# Design review: an antibody Fv against a DUF4258 protein

The target is a DUF4258 domain-containing protein from an uncultured archaeon; the sequence may represent one domain of it.

Target sequence: MKIIFTNHAKVKFKILERHGFKITEDHIKETVENPASKTHGRKDRLIMQRPFDDTHMLRVICEVESNDNVKVIMFYPARRDRYEN

The site is rich in basic residues. It includes a helical stretch from H8 to H19, strands carrying R42, H56, R59, Y76 and R79, and a helical segment bearing R82 and Y83.

Starting Fv: VH: EVQLVESGPALVKPTQTLTLTCSFSGFSLSTSGVYVSWIRQPPGKALEWLALIDVSSDDNYITYSSSLKTRLTISKDTSKSQVVLTMTNMDPVDTATYYCARTLYVSDAFYFIFDLWGRGTLVTVSS VL: QPVLTQPPSASGTPGQRVTISCSGSSSFDSGVEISWYQQVPGTAPKLLIYGNSERPSGVPDRFSGSKSATSASLAISGLQSEDEADYYCAALDVFDSDTMVFGGGTKLTVL

Folding the sequences together gives this model.
Amino acid sequence: MKIIFTNHAKVKFKILERHGFKITEDHIKETVENPASKTHGRKDRLIMQRPFDDTHMLRVICEVESNDNVKVIMFYPARRDRYEN
Amino acid sequence: EVQLVESGPALVKPTQTLTLTCSFSGFSLSTSGVYVSWIRQPPGKALEWLALIDVSSDDNYITYSSSLKTRLTISKDTSKSQVVLTMTNMDPVDTATYYCARTLYVSDAFYFIFDLWGRGTLVTVSS
Amino acid sequence: QPVLTQPPSASGTPGQRVTISCSGSSSFDSGVEISWYQQVPGTAPKLLIYGNSERPSGVPDRFSGSKSATSASLAISGLQSEDEADYYCAALDVFDSDTMVFGGGTKLTVL
């Protein structure tokens, strides 16, 4: 399995760091390889997510390509308290 | 006082390129997390977000509506406190009121809110 | 296929409580935060609610927001004639590279 980033996804590492979230390629890889949850959605895309810190989940939106490459479309930190019913 | 003002032509012919300018004042560009968006609204119809650009830093964070991306270009001139939207190949279905809006990043999550809007400018696309 | 769906209209009489729903696709879960905008006819939209339930300064507390995993709700208590307006929910479309989307809007009539 090879993880590929879109140009949009590559830009997000720096933008999120400016807003206080240091998210690395290793965080993305861990989330894609060992998601705490995996949801199918629109455009043949998946949400894979995993706890990032005490207050946030890391959400990774991706496509699985025919050669088992995983293309990262975007990712963002989501507040964990928004997971309450 | 904080405000945004849209300017541009009231009438555009089909196939022409629309250029709109958003002039903003009264908010600091050195404050992190400030963006400007363009949103349009056809007469009697829903709001449609078009594009967003970071105006608070030298970074070029820009996003576009995916359905209109090939027709849109957004840029900024922070020395003039302006954001410019260009939309190519205009069609009568593009007739709408075009708004610019101050857009804030919400600091402990990744999403945007449109907390201050201009009055809008009506653009009619007609022969 | 709209990402966010709102009823096209709602109505109430002065003093009543009215709710306006905003529902998403199966991907509209607790990781997506909602904002609401009020548009009085002939005017620009105004931010009413953000972060599912937060009111900006100057918005009366008779406006409230809530969200479950698949839907969000704007409630207006003590309905007044000036509340007659169009109401839009908005959110990030997580499947579309940081695009913002609006619901189709709800026209509220005060009878």

Binder residues are marked HC (heavy chain) or LC (light chain) and numbered sequentially along each chain; unmarked residues are the target's. All structures and binding outcomes here are computed predictions, not measurements.

## 1. LC S30G

I'd call LC S30G a predicted winner for binding. The CDR-L1 serine rests against R82 and Y83, while glycine only grazes that area. Its neighbor LC G31 gains a backbone hydrogen bond to Y83, which suggests that removing the side chain lets the loop settle better. This candidate becomes the baseline.

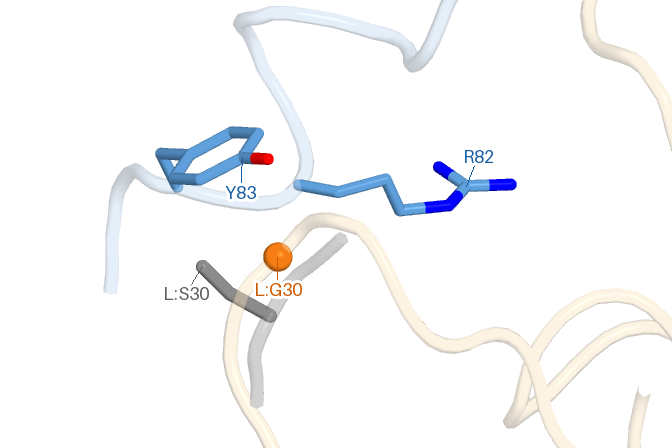
LC S30G beside R82 and Y83, with the old side chain gray, the new residue orange and target residues blue. Here and below, any dashes link polar atoms that lie close in one sampled model; the discussion ignores those that don't recur across predictions.

## 2. HC S107N and LC G30E

The form with HC S107N and LC G30E is predicted to perform far worse than the baseline. HC 107 only brushes H19 and F21 as either residue. The glutamate lies against Y83, and LC G31 loses its backbone bond there. Crowding in CDR-L1 is plausible, but neither mutation is isolated.

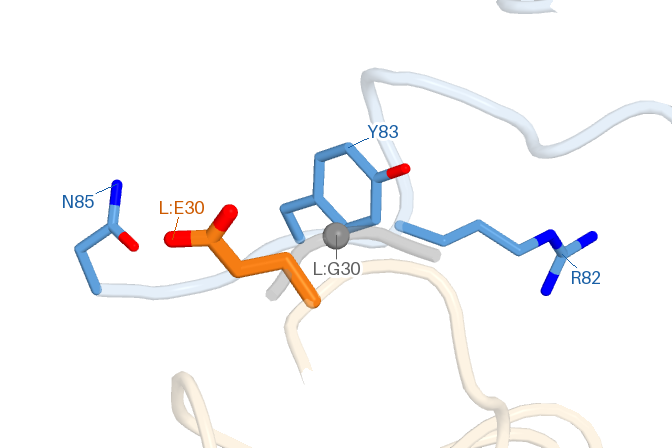
LC G30E with R82, Y83 and N85.

## 3. HC Y105E

The sequence containing HC Y105E is expected to bind much more loosely. The CDR-H3 tyrosine packs against H19; glutamate keeps that contact and adds a hydrogen bond to H19 and a salt bridge with R18. These apparent gains do not explain the result.

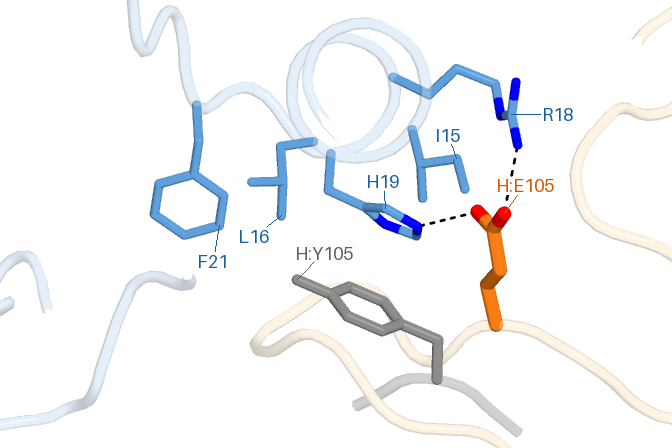
HC Y105E with I15, L16, R18, H19 and F21.

## 4. HC D108G

What HC D108G produces is tighter predicted binding. This CDR-H3 position gives up its packing and salt bridge with R79 but retains its backbone hydrogen bond to H56. Backbone freedom may matter more here than the charge pair. The mutation joins LC S30G in the baseline.

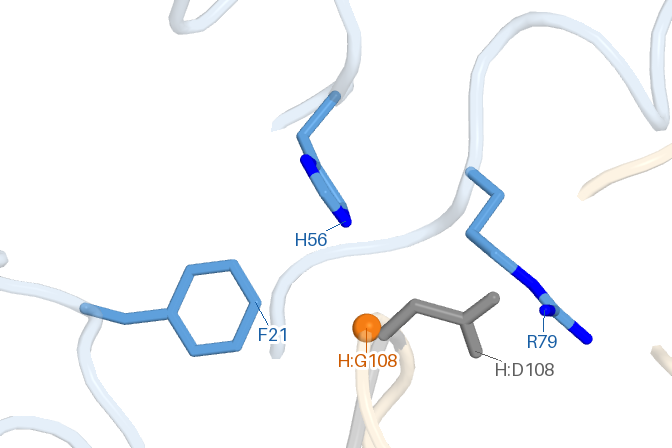
HC D108G with F21, H56 and R79.

## 5. HC V106P

HC V106P classifies as strongly affinity-reducing in the model. Valine only skims R79, and proline has no stable target contact. Across the interface, LC G31 loses its backbone bond to Y76. Proline restricts the backbone, so it may act indirectly by reshaping CDR-H3.

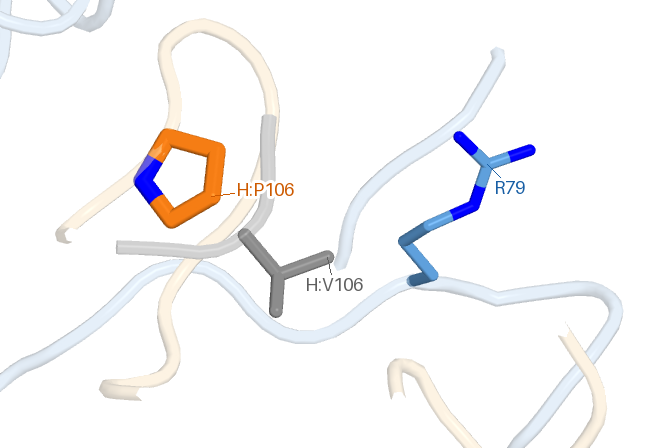
HC V106P with R79.

## 6. HC Y35F and LC D96E

I'd call HC Y35F with LC D96E a predicted loser by a wide margin. Without its hydroxyl, HC 35 in CDR-H1 trades a hydrogen bond to H19 for packing against I15. The longer acid at LC 96 still pairs with K43, while LC G31 loses its bond to Y76. Either mutation could be responsible.

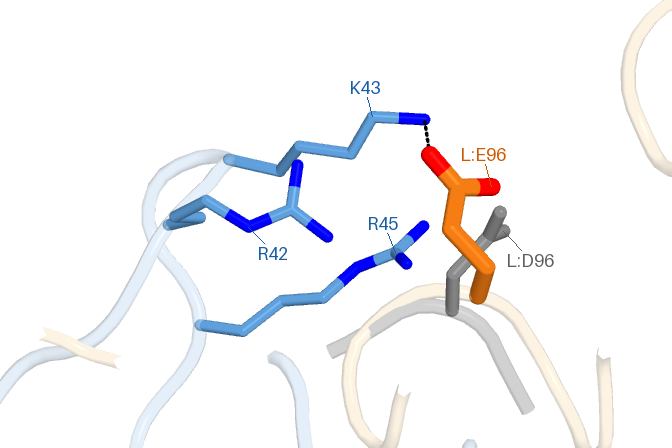
LC D96E with R42, K43 and R45.

## 7. HC D59I and LC D96E

Against the target, the HC D59I and LC D96E form is modelled as far worse than the baseline. Isoleucine replaces the CDR-H2 salt bridge to R18 with nonpolar contact at I15. LC E96 reaches R42 as well as K43, but the added charge pairing does not rescue the candidate.

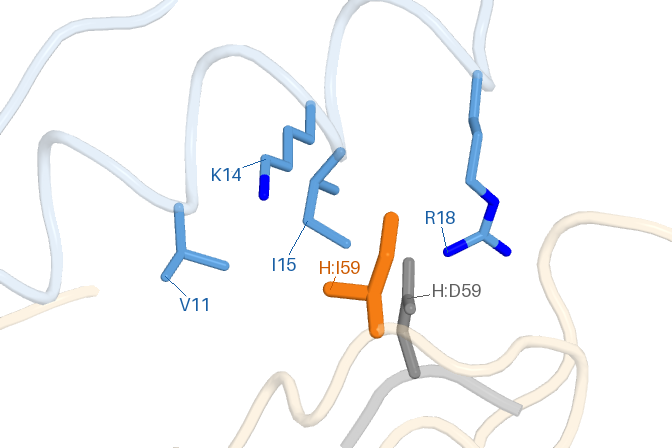
HC D59I with V11, K14, I15 and R18.

## 8. LC G31E

The sequence containing LC G31E is predicted to bind far more loosely. Glycine bonds through its backbone to Y76 and Y83; glutamate loses those bonds and leans on R82. A side chain here probably prevents the backbone's close approach, however well its charge suits a basic surface.

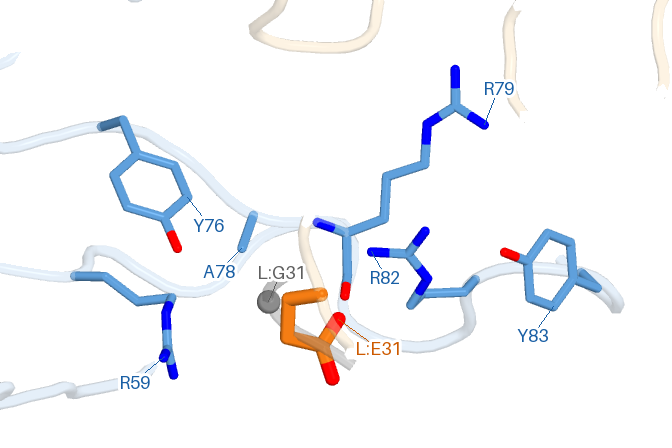
LC G31E with R59, Y76, R79, R82 and Y83.

## 9. HC F110I and LC D98Q

What HC F110I and LC D98Q produce is much weaker computed binding. The smaller isoleucine still touches K12 and Y76 but misses L16 and P77. Neutral glutamine keeps the hydrogen bond to H8 and forfeits the K12 salt bridge. The links from HC D59 to R18 and LC G31 to Y76 also suffer, so no single cause stands out.

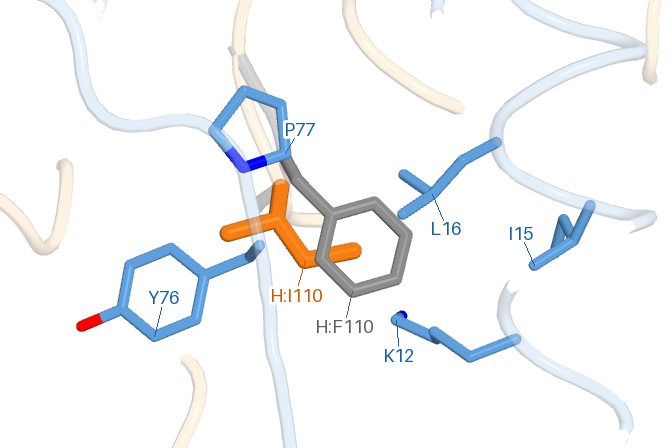
HC F110I with K12, I15, L16, Y76 and P77.

## 10. HC G108P

HC G108P falls in the strongly affinity-reducing class, by prediction. Proline preserves the backbone bond to H56 and adds contact with R79, yet LC G31 loses its bond to Y76. Glycine's advantage over both aspartate and proline suggests a need for flexibility or space.

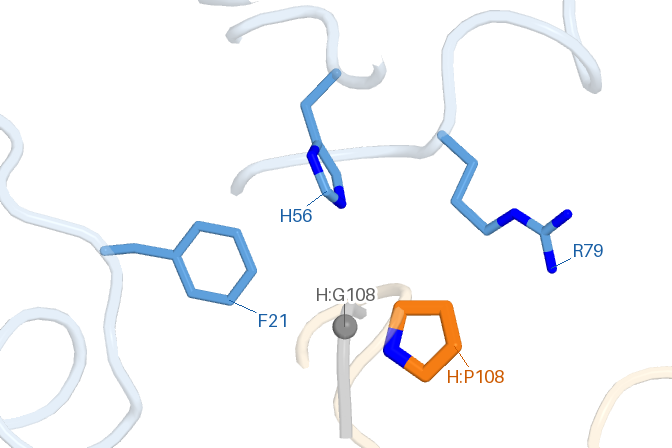
HC G108P with F21, H56 and R79.

## 11. HC Y35F and HC D59I

I'd call HC Y35F with HC D59I a loser for predicted binding. The hydrogen bond to H19 and salt bridge to R18 disappear, leaving phenylalanine grazing I15 and isoleucine against K14 and I15. Each mutation fares worse when paired with LC D96E, hinting that the longer acid carries its own cost, although none is tested alone.

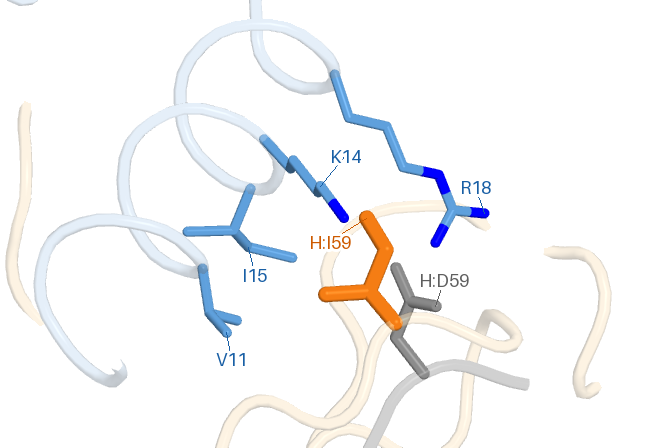
HC D59I with V11, K14, I15 and R18.

## 12. HC Y105T and LC S97E

The form with HC Y105T and LC S97E is predicted to outperform the baseline. Threonine keeps the packing against H19 and adds a hydrogen bond. In CDR-L3, glutamate lies against H8 and I73, where serine only brushes I73 and M74.

HC Y35 and HC F110 also gain packing on the helix, perhaps because threonine leaves more room, while LC V94 loses touch with I61. The credit cannot be divided, and both mutations enter the baseline.

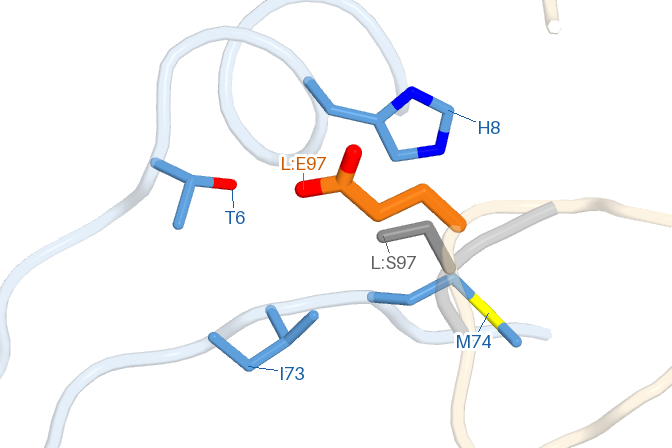
LC S97E with T6, H8, I73 and M74.

## 13. LC V94Y

The sequence containing LC V94Y is expected to bind much less tightly. Both residues contact Y76, but with tyrosine, LC G31 loses its bond to Y76, LC D29 its bond to Q49, and HC F110 its contact with K12. The larger ring may displace the surrounding loops.

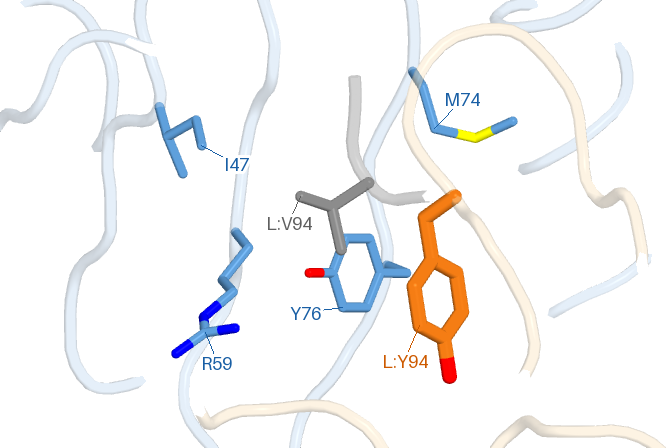
LC V94Y with I47, R59, M74 and Y76.

## 14. HC A109W and LC G30Y

Together, HC A109W and LC G30Y produce far weaker modelled binding. Tryptophan touches R79 as alanine does, and tyrosine finds no lasting partner. The CDR-L1 hydrogen bonds to Q49 and Y76 are lost, consistent with excess bulk at either position or both.

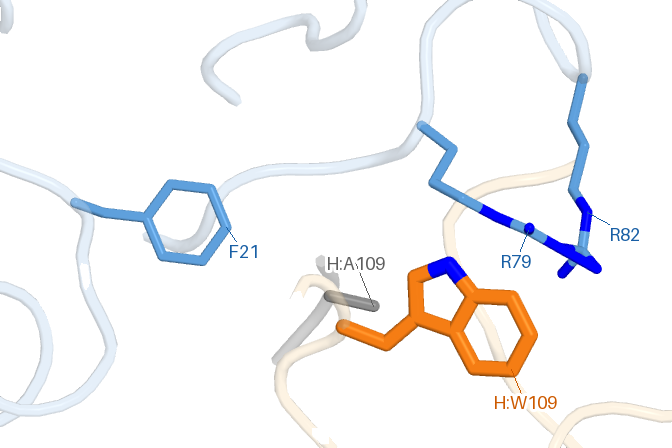
HC A109W with F21, R79 and R82.

## 15. LC D29T

The predicted classification for LC D29T is affinity-reducing. Aspartate makes a hydrogen bond to Q49 and a salt bridge with R59, whereas threonine holds no steady contact. New links from the LC G30 backbone to R59 and from LC E54 to R79 apparently cannot replace the carboxylate.

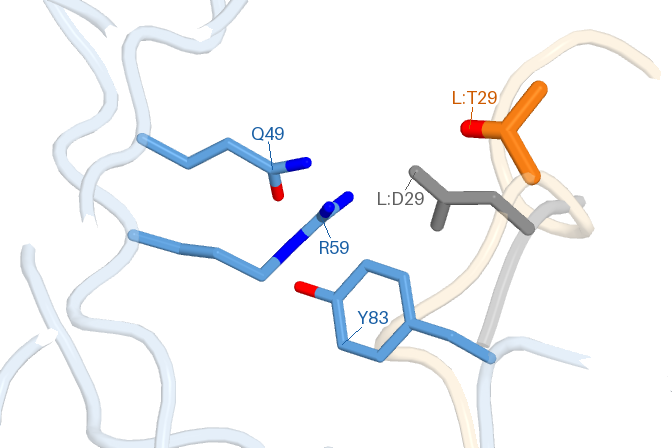
LC D29T with Q49, R59 and Y83.

## 16. HC A109Y

I'd call HC A109Y a heavy loser for predicted binding. Like alanine, tyrosine rests on R79, but HC Y35 loses its packing against H19 and LC D29 its bond to Q49. This single mutation suggests that a large ring at HC 109 is enough to unsettle the interface.

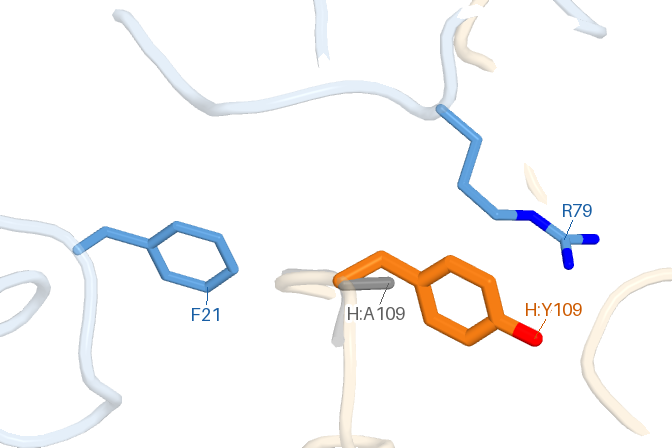
HC A109Y with F21 and R79.

## 17. HC G108T and LC G31F

The HC G108T and LC G31F form is computed to perform far worse than the baseline. Threonine retains the backbone bond to H56. Phenylalanine loses glycine's bonds to Y76 and Y83 and scarcely reaches R42. The resemblance to LC G31E points toward the light-chain mutation, though HC G108T may contribute.

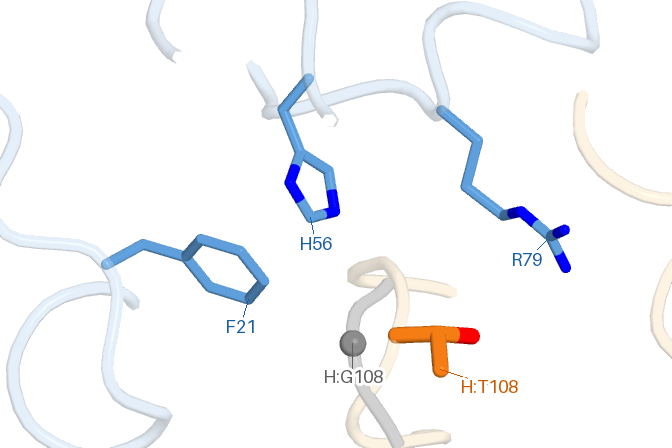
HC G108T with F21, H56 and R79.

## What the predictions favor

The best design is candidate 12, carrying HC Y105T, HC D108G, LC S30G and LC S97E. It is predicted to bind far better than the start, with a confidently modelled interface.

Final Fv: VH: EVQLVESGPALVKPTQTLTLTCSFSGFSLSTSGVYVSWIRQPPGKALEWLALIDVSSDDNYITYSSSLKTRLTISKDTSKSQVVLTMTNMDPVDTATYYCARTLTVSGAFYFIFDLWGRGTLVTVSS VL: QPVLTQPPSASGTPGQRVTISCSGSSSFDGGVEISWYQQVPGTAPKLLIYGNSERPSGVPDRFSGSKSATSASLAISGLQSEDEADYYCAALDVFDEDTMVFGGGTKLTVL

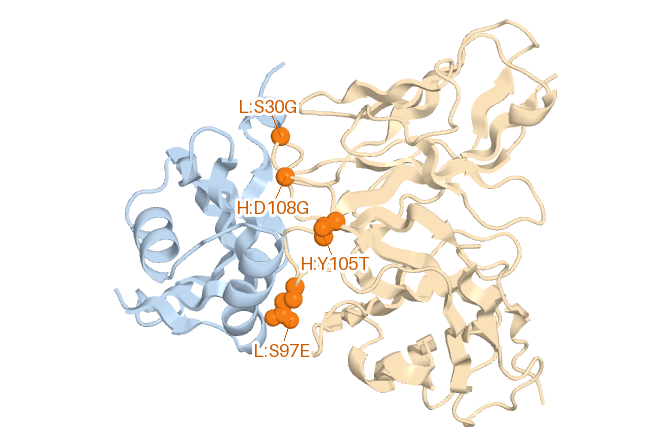
The final complex, with the target pale blue, the binder pale orange and side chains that differ from the start as orange spheres.

Along the target's helix, the predictions favor aromatic packing from HC F110 and HC Y61, with hydrogen bonds to H19 from HC Y35 and HC T105. The threonine is supported only in combination with LC E97. On the strands, compact LC V94 sits against Y76, and LC F95 covers G41, R42, R45 and I47.

Acids meet the basic surface at specific places: LC D29 at R59, HC D59 at K14 and R18, LC D96 at K43, and LC D98 at K12. LC E33 and LC D93 also form salt bridges but, like HC Y61 and LC F95, are never varied.

The predictions also favor small residues: glycine at LC 30, LC 31 and HC 108, and alanine at HC 109. Every candidate that loses the LC G31 backbone bond to Y76 is predicted to bind far worse. The changes to avoid are bulk at these positions or LC 94, proline at HC 106 or HC 108, and glutamate at HC 105, where even a new salt bridge accompanies much weaker predicted binding.